Scientist: Which surface does this antibody Fv cover on DNA-directed RNA polymerase subunit Rpo11, from a Micrarchaeota archaeon?

The target is: MDVEIKLIKKEKTELEFEIAGADPTIPELLVEKLNEAAGVEDAAYKVEHPIVGSPRIYVKVKRGDPVAAVEKAAESLGKEIGELRKSVSGMKA

The starting design is: VH: EVQLVESGGGLVQPGGSLRLSCAASGYTYTSYFMNWVRQAPGKGLEWVGDITSIINYKNYNQNFKDRFTISRDKSKNTAYLQMNSLRAEDTAVYYCARFLQDLDTGILSVYWGQGTLVTVSS VL: DIQMTQSPSSLSASVGDRVTITCRASESVDNYDDTYLNWFQQKPGKAPKLLIYSASNLESGVPSRFSGSGSGTDFTLTISSLQPEDFATYYCHQRFDGPHAFGQGTKVEIK

Here is the predicted structure of the unmutated complex.
């Protein structure tokens, strides 16, 4: 899965960003992955403009770099999607 | 085993441009920061910047932000350092380095390439 | 950005000596129980090698004569009994704040 983030704000333990050009479900799945991570204090959607409707993702970590937390969650999500694709392909055969 | 190989170093005149490459091998899926670190002859290590492997987050030493750009090509497992408006003080060995921290254990793994020499001289 | 200052810039020592190198960060590199201060060793013509991560944890394969201590802004690398292979340059490094930073380095020379 190849995604690109747009940085909105970076602090030492907090990160706010948008995901460019991705499937609309990717932000939801990523927030779920982040909230499952032991080092993440909180992850959530943030909507700045009701009319624009372009969600921003907020993450705060208990330890480490919030960028590293997002990177790890994105890797995990990509692996799960890849495994699902293999299972579906095997069913066709 | 992770292996990193820098290339693209050489002699360039002041004001010129050069693109360095860092080819990575020996691993599959992993999240990491691919860093560029330079060392002028007889001097210490200077961090230039990095890029992450999945979401392409980039960060730069402010001293280089205007002249240097980090990018990568996922299909080639390669990171790049584009250097523009080069000056004599940019003469250095340029290393790429992969930093990986296990967020559960806190263990840090760092893998370095061999370095590639850039000489900026008339 | 967090700046790192090492002391001394160089030292001469004999095999068997206890060597102490200090590193000071311009602001804290701690977050809760974690410390994002690392030590690297570099020999001439070679890439650096990680010795210690998180201020005090020895990297796999690093001899126990190396130790790290400190928290917040003040850190120390100690070599309890200097060996011939320990003559090198040592760098502290932080990666807590977005931009990384290395100290200026401490060259350890044979007396």
């Amino acid at each position: 899965m190849d995604v690109e983030i747009k940085l909105i704000k970076k602090e030492k333990t907090e990160l706010e960003f948008e995901i460019a050009g991705a499937d609309p479900t990717i932000p939801e799945l990523l927030v779920e992955k982040l909230n499952e991570a032991a080092g993440v204090e909180d992850a959530a959607y943030k909507v700045e403009h009701p009319i624009v409707g372009s969600p921003r993702i907020y993450v705060k970590v208990k330890r480490g770099d919030p960028v590293a937390a997002v990177e790890k969650a994105a890797e995990s999500l990509g692996k799960e999607i890849g495994e699902l694709r293999k299972s579906v392909s095997g069913m066709k055969a | 085993e992770v292996q990193l190989v820098e290339s693209g170093g050489g002699l360039v005149q002041p004001g010129g441009s050069l693109r360095l490459s860092c080819a990575a091998s020996g691993y599959t899926y992993t999240s990491y920061f691919m860093n560029w670190v330079r060392q002028a002859p007889g001097k210490g290590l200077e961090w230039v910047g990095d890029i992450t492997s999945i979401i392409n987050y980039k960060n730069y030493n402010q001293n280089f932000k205007d002249r240097f750009t980090i990018s990568r090509d996922k299909s080639k497992n390669t990171a790049y350092l584009q250097m523009n408006s080069l000056r004599a003080e940019d003469t250095a060995v340029y290393y790429c380095a992969r930093f990986l921290q296990d967020l559960d254990t806190g263990i840090l793994s760092v893998y370095w390439g061999q370095g590639t020499l850039v000489t900026v001289s008339s | 950005d967090i700046q790192m200052t090492q002391s001394p810039s160089s030292l001469s020592a004999s095999v068997g000596d206890r060597v102490t190198i200090t590193c000071r960060a311009s602001e804290s590199v701690d977050n809760y129980d974690d410390t994002y201060l690392n030590w690297f060793q570099q020999k001439p013509g070679k890439a650096p090698k990680l010795l210690i991560y998180s201020a005090s944890n020895l990297e796999s394969g690093v001899p126990s004569r190396f130790s790290g201590s400190g928290s917040g802004t003040d850190f120390t690398l100690t070599i309890s009994s200097l060996q011939p292979e320990d003559f090198a340059t040592y760098y502290c490094h932080q990666r807590f704040d977005g931009p990384h930073a290395f100290g200026q380095g401490t060259k350890v020379e044979i007396k």

Colleague: It covers a helix carrying target V67, A68, E71 and E75, along with neighbouring strands and loops. Numbering is sequential along each chain. All structures and binding effects here are computed predictions rather than laboratory measurements.

Scientist: Heavy-chain Y57 rests against target I5, L7 and V67. Does Y57→D improve recognition?

Colleague: No, predicted recognition worsens sharply, and no reliable pose emerges. A short, charged aspartate probably suits that hydrophobic patch poorly.

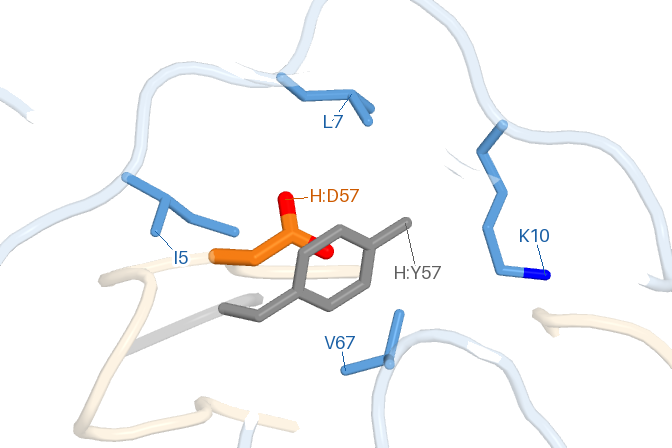
Heavy-chain Y57→D is overlaid on the earlier pose, with the old side chain gray, the new one orange, and target I5, L7, K10 and V67 blue. Here and below, any dashes link polar atoms that lie close in one sampled model; the text follows the consensus of the predictions, so the two can differ.

Scientist: Heavy-chain T30 grazes target E75, while heavy-chain T52 touches and hydrogen-bonds to target E71. Is binding up, down or flat after T30→K with T52→R?

Colleague: Far down, in the prediction, with no trustworthy pose. Arginine may be too large for threonine's place, but the swaps cannot be judged separately.

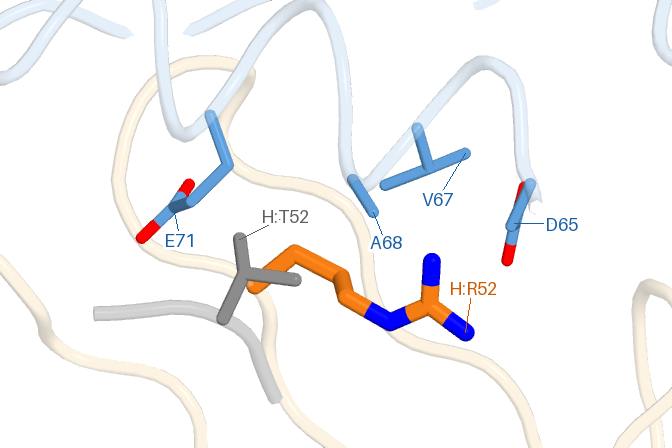
Heavy-chain T52→R is overlaid on the earlier pose beside target D65, V67, A68 and E71.

Scientist: Light-chain Y32 leans on target K62. Does Y32→D give better affinity than the best design so far?

Colleague: No, predicted affinity is about equal, so tyrosine stays. Aspartate forms a salt bridge with that lysine, perhaps just repaying the lost packing.

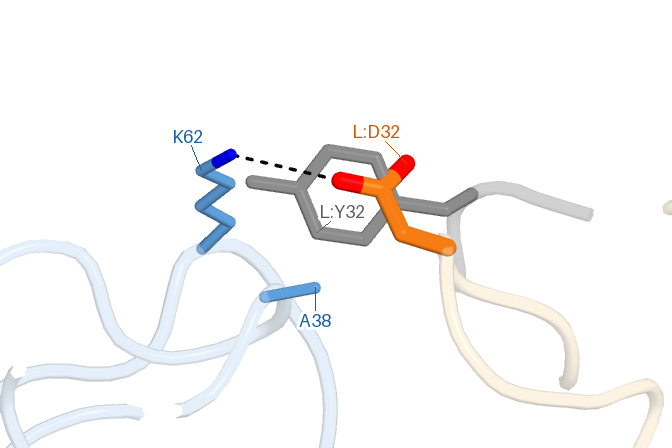
Light-chain Y32→D appears near target A38 and K62, with the old binder overlaid on the new pose.

Scientist: Heavy-chain F33 covers target V67 and A68. Does the F33→L mutant bind more tightly or more loosely?

Colleague: Much more loosely, by prediction, and its placement is uncertain. Leucine is also hydrophobic, so the ring's size or shape probably matters.

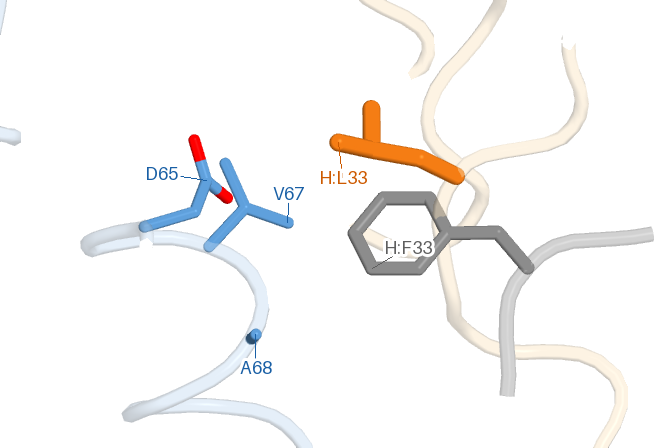
Heavy-chain F33→L is shown with target D65, V67 and A68.

Scientist: Heavy-chain S31 touches target E71, and its backbone hydrogen-bonds to target E75. Which way does S31→Y shift affinity?

Colleague: Upward; predicted affinity rises, making this the best design so far. Tyrosine keeps those contacts and reaches target K72, probably helping by covering more helix. Salt bridges also appear from heavy-chain D104 to target K72 and from light-chain D97 to target K10.

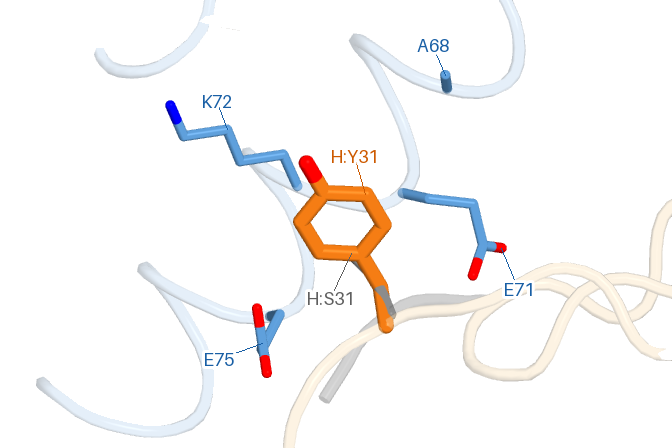
Heavy-chain S31→Y is shown with target A68, E71, K72 and E75.

Scientist: Heavy-chain T52 has that hydrogen bond to target E71. Is T52→F bad news for binding?

Colleague: Yes, predicted binding suffers badly, and no dependable pose remains. Phenylalanine lacks the hydroxyl and may crowd the site, as arginine might.

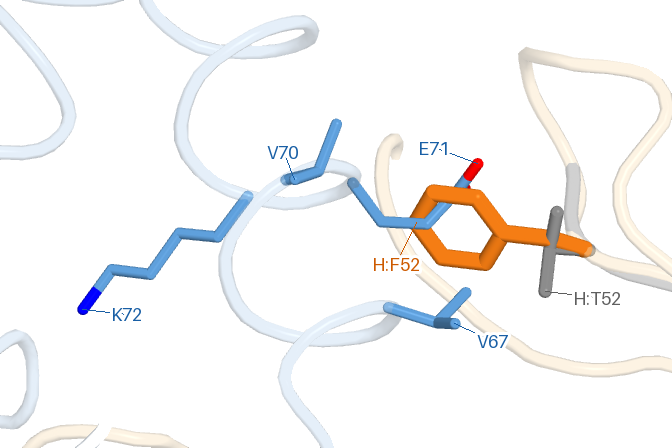
Heavy-chain T52→F is overlaid on the earlier pose beside target V67, V70, E71 and K72.

Scientist: Heavy-chain I54 contacts target E71, A74 and E75, and light-chain F96 lies against target K12. Does I54→E with F96→W improve recognition?

Colleague: Yes, predicted recognition improves, and both swaps carry forward. Tryptophan still contacts target K12. Heavy-chain E54 hydrogen-bonds to the backbone of target M1 and pairs backbone to backbone with target V3, while heavy-chain R72 gains a salt bridge to target D2. Engaging the target's N-terminus may outweigh repulsion from nearby target E71, though neither swap can take sole credit.

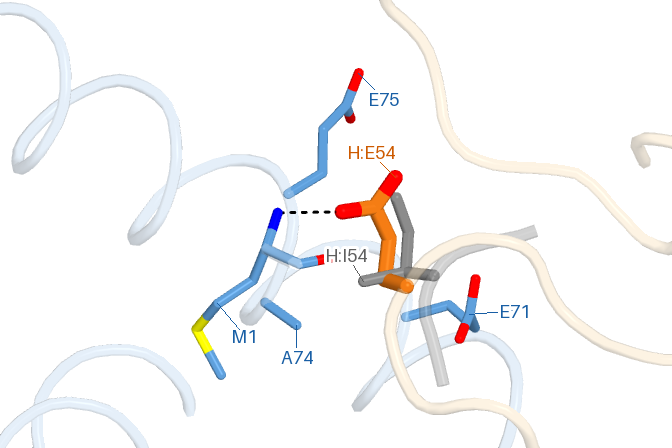
Heavy-chain I54→E is shown with target M1, E71, A74 and E75.

Scientist: Light-chain W96 now rests on target K12. Up, down or flat after W96→D?

Colleague: Flat, as computed, so tryptophan stays. Aspartate keeps the contact and adds a salt bridge, whose benefit may be offset by the cost of shedding water.

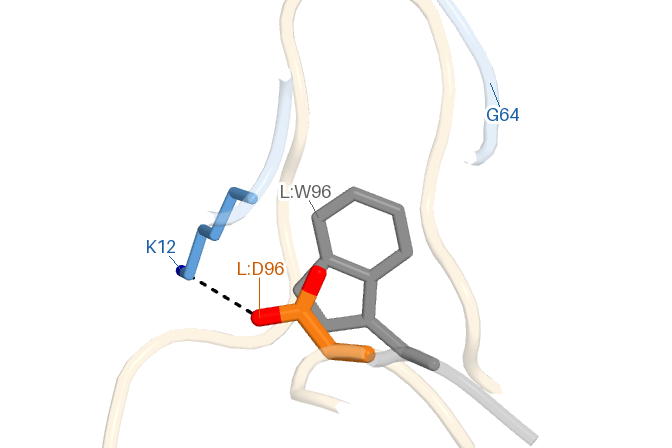
Light-chain W96→D is shown with target K12 and G64.

Scientist: Heavy-chain L103 touches target A68, A69 and K72. Does L103→F give better affinity?

Colleague: Yes, better predicted affinity, and this becomes the best design so far. Phenylalanine retains both alanines, reaches target G39, V40, V61 and G64, and hydrogen-bonds through its backbone to target R63. The ring seems to fill the space beside the helix more fully. Heavy-chain D102 also gains a salt bridge to target K72.

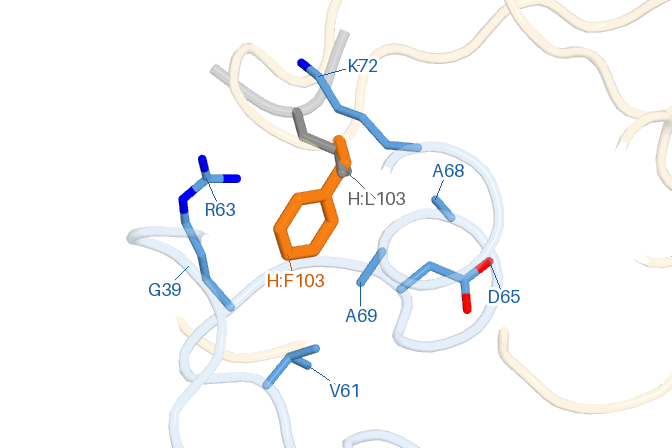
Heavy-chain L103→F is shown with target G39, V61, R63, A68 and A69.

Scientist: Heavy-chain D102 now pairs with target K72. Is D102→H bad news?

Colleague: Yes, very bad news for predicted binding. Histidine finds no lasting contact, and heavy-chain D104 loses its salt bridge to target R63. This basic patch appears to need the negative charge.

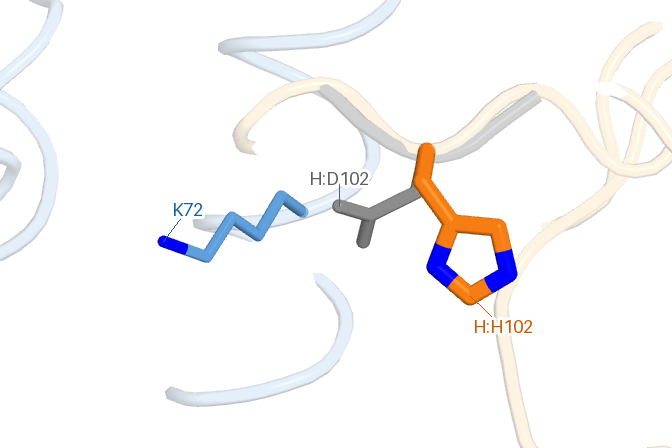
Heavy-chain D102→H is shown with target K72.

Scientist: Heavy-chain Y31 lies across target E71, K72 and E75, with a backbone hydrogen bond to the last. Predict the direction of affinity after Y31→V.

Colleague: Downward; affinity is expected to drop. Valine touches both glutamates but loses the lysine and the hydrogen bond, probably because it is too short to cover the same surface.

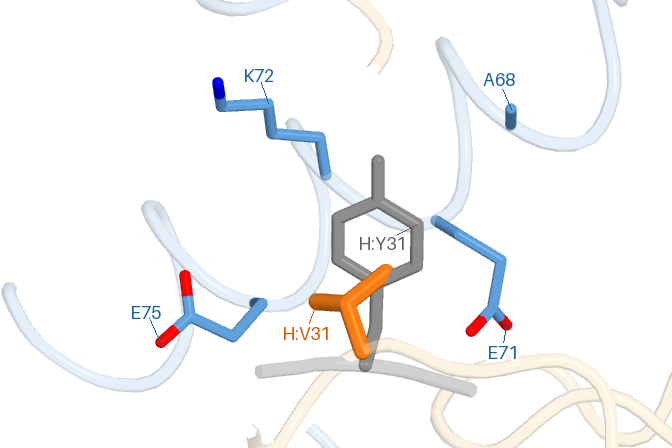
Heavy-chain Y31→V is shown with target A68, E71, K72 and E75.

Scientist: Starting from that same tyrosine on the helix, is heavy-chain Y31→M bad news?

Colleague: Yes, predicted binding falls steeply. Methionine only brushes target E71, and the bridge from heavy-chain D102 to target K72 disappears. A long, flexible side chain apparently cannot replace the ring.

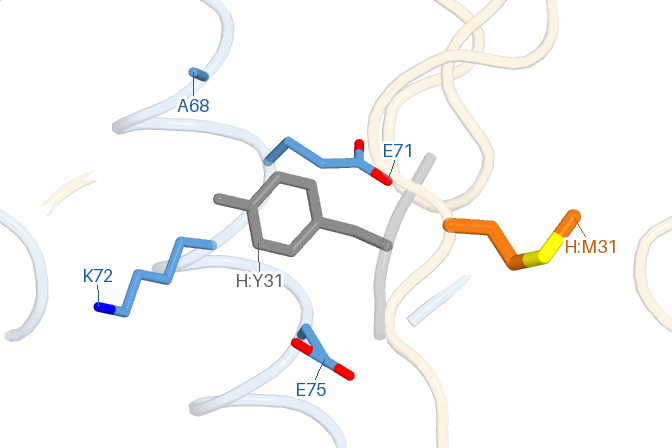
Heavy-chain Y31→M is shown with target A68, E71, K72 and E75.

Scientist: Heavy-chain Y32 makes only glancing contact with target E71. Does Y32→L improve recognition?

Colleague: No, modelled recognition is far worse, with no credible pose. The contacts don't explain this; the tyrosine may support the antibody's own loops.

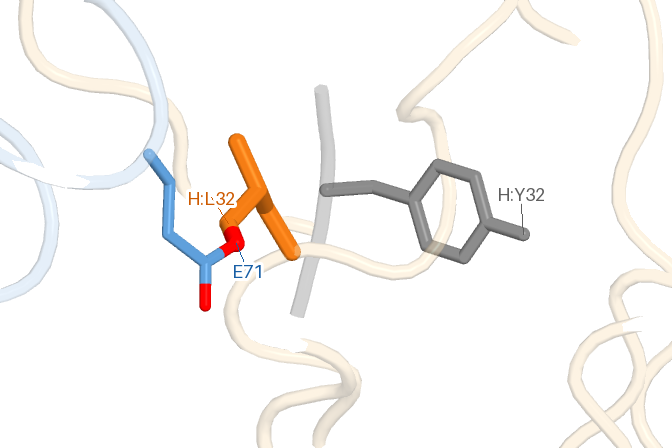
Heavy-chain Y32→L is shown with target E71.

Scientist: Heavy-chain S53 hydrogen-bonds to target E71 through side chain and backbone. Light-chain Y36 touches target G64 and hydrogen-bonds to the backbone there and at target D65. Up, down or flat after S53→K with Y36→S?

Colleague: Far down, by prediction. Lysine keeps only the backbone bond, and the new serine has no stable contact. The lost hydrogen bonds probably matter, but either swap could be responsible.

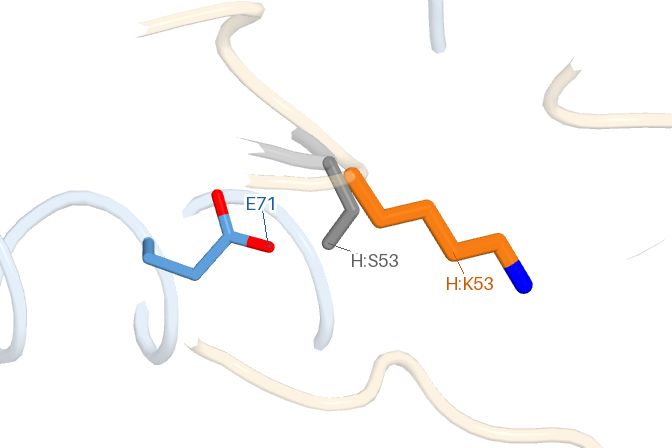
Heavy-chain S53→K is shown with target E71.

Scientist: Heavy-chain F103 nestles among target G39, V40, V61, G64, A68 and A69. Does F103→S give better affinity than the best design so far?

Colleague: No, poorer predicted affinity. Serine hydrogen-bonds to target K72, but the packing goes, as does heavy-chain D102's bridge to that lysine. With leucine also behind phenylalanine, filling this space seems important.

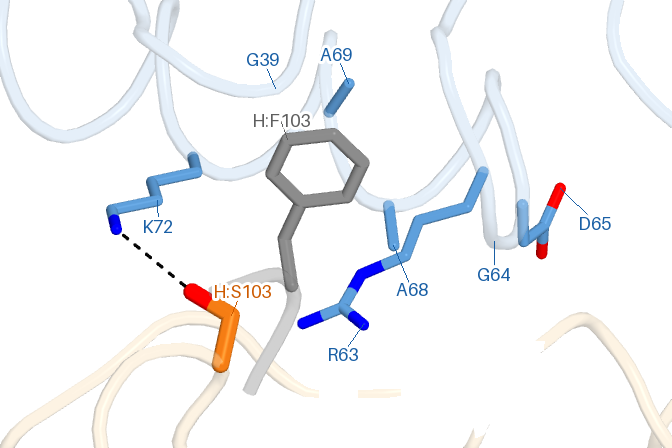
Heavy-chain F103→S is shown with target G39, G64, A68, A69 and K72.

Scientist: Heavy-chain Y57 covers target I5, L7 and V67, and heavy-chain D104 forms salt bridges with target R63 and K72. Does the mutant with Y57→H and D104→E bind more tightly or more loosely?

Colleague: Much more loosely, as modelled. Histidine reaches only target V67. Glutamate gains a hydrogen bond to the backbone of target A38 and keeps the lysine bridge, but loses the arginine bridge. Reduced hydrophobic cover would fit the Y57→D result, although both swaps may contribute.

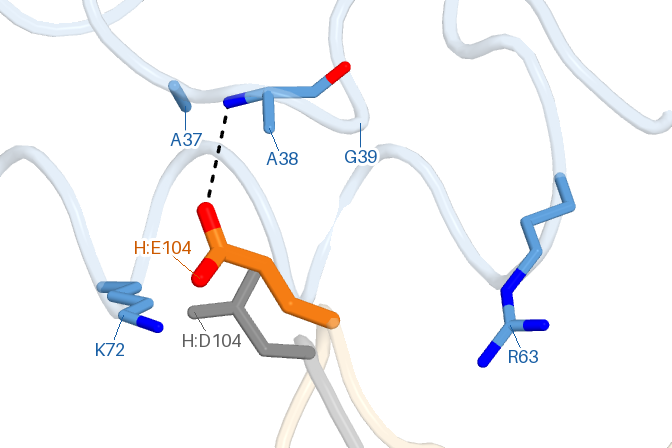
Heavy-chain D104→E is shown with target A38, R63 and K72.

Scientist: Which design is best overall?

Colleague: The one carrying heavy-chain S31→Y, I54→E and L103→F with light-chain F96→W. It is predicted to bind far better than the start, and its interface is modelled with confidence.

Its sequence is: VH: EVQLVESGGGLVQPGGSLRLSCAASGYTYTYYFMNWVRQAPGKGLEWVGDITSEINYKNYNQNFKDRFTISRDKSKNTAYLQMNSLRAEDTAVYYCARFLQDFDTGILSVYWGQGTLVTVSS VL: DIQMTQSPSSLSASVGDRVTITCRASESVDNYDDTYLNWFQQKPGKAPKLLIYSASNLESGVPSRFSGSGSGTDFTLTISSLQPEDFATYYCHQRWDGPHAFGQGTKVEIK

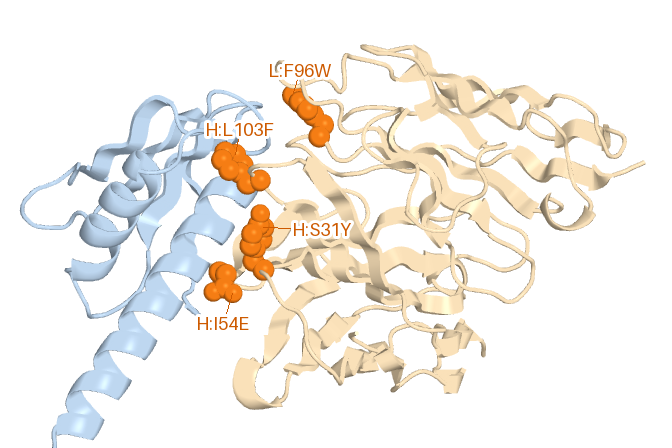
The final complex shows the target in pale blue and the binder in pale orange, with side chains that differ from the start as orange spheres.

Scientist: What does this target want from a binder?

Colleague: The predictions favor aromatic rings on and beside the helix: heavy-chain Y31, F33, Y57 and F103. They favor small hydroxyl residues at heavy-chain 52 and probably 53, facing target E71, and aspartate at heavy-chain 102 and probably 104, near target K72 and R63. Heavy-chain E54 and light-chain Y36 hydrogen-bond to the target's backbone, but their support comes only from paired swaps.

They argue against shrinking those rings, adding bulk at heavy-chain 52, removing the charge at heavy-chain 102, or treating heavy-chain Y32 as dispensable because it hardly meets the target. Light-chain 32 and 96 tolerate aspartate, but the new salt bridges there bring no predicted gain.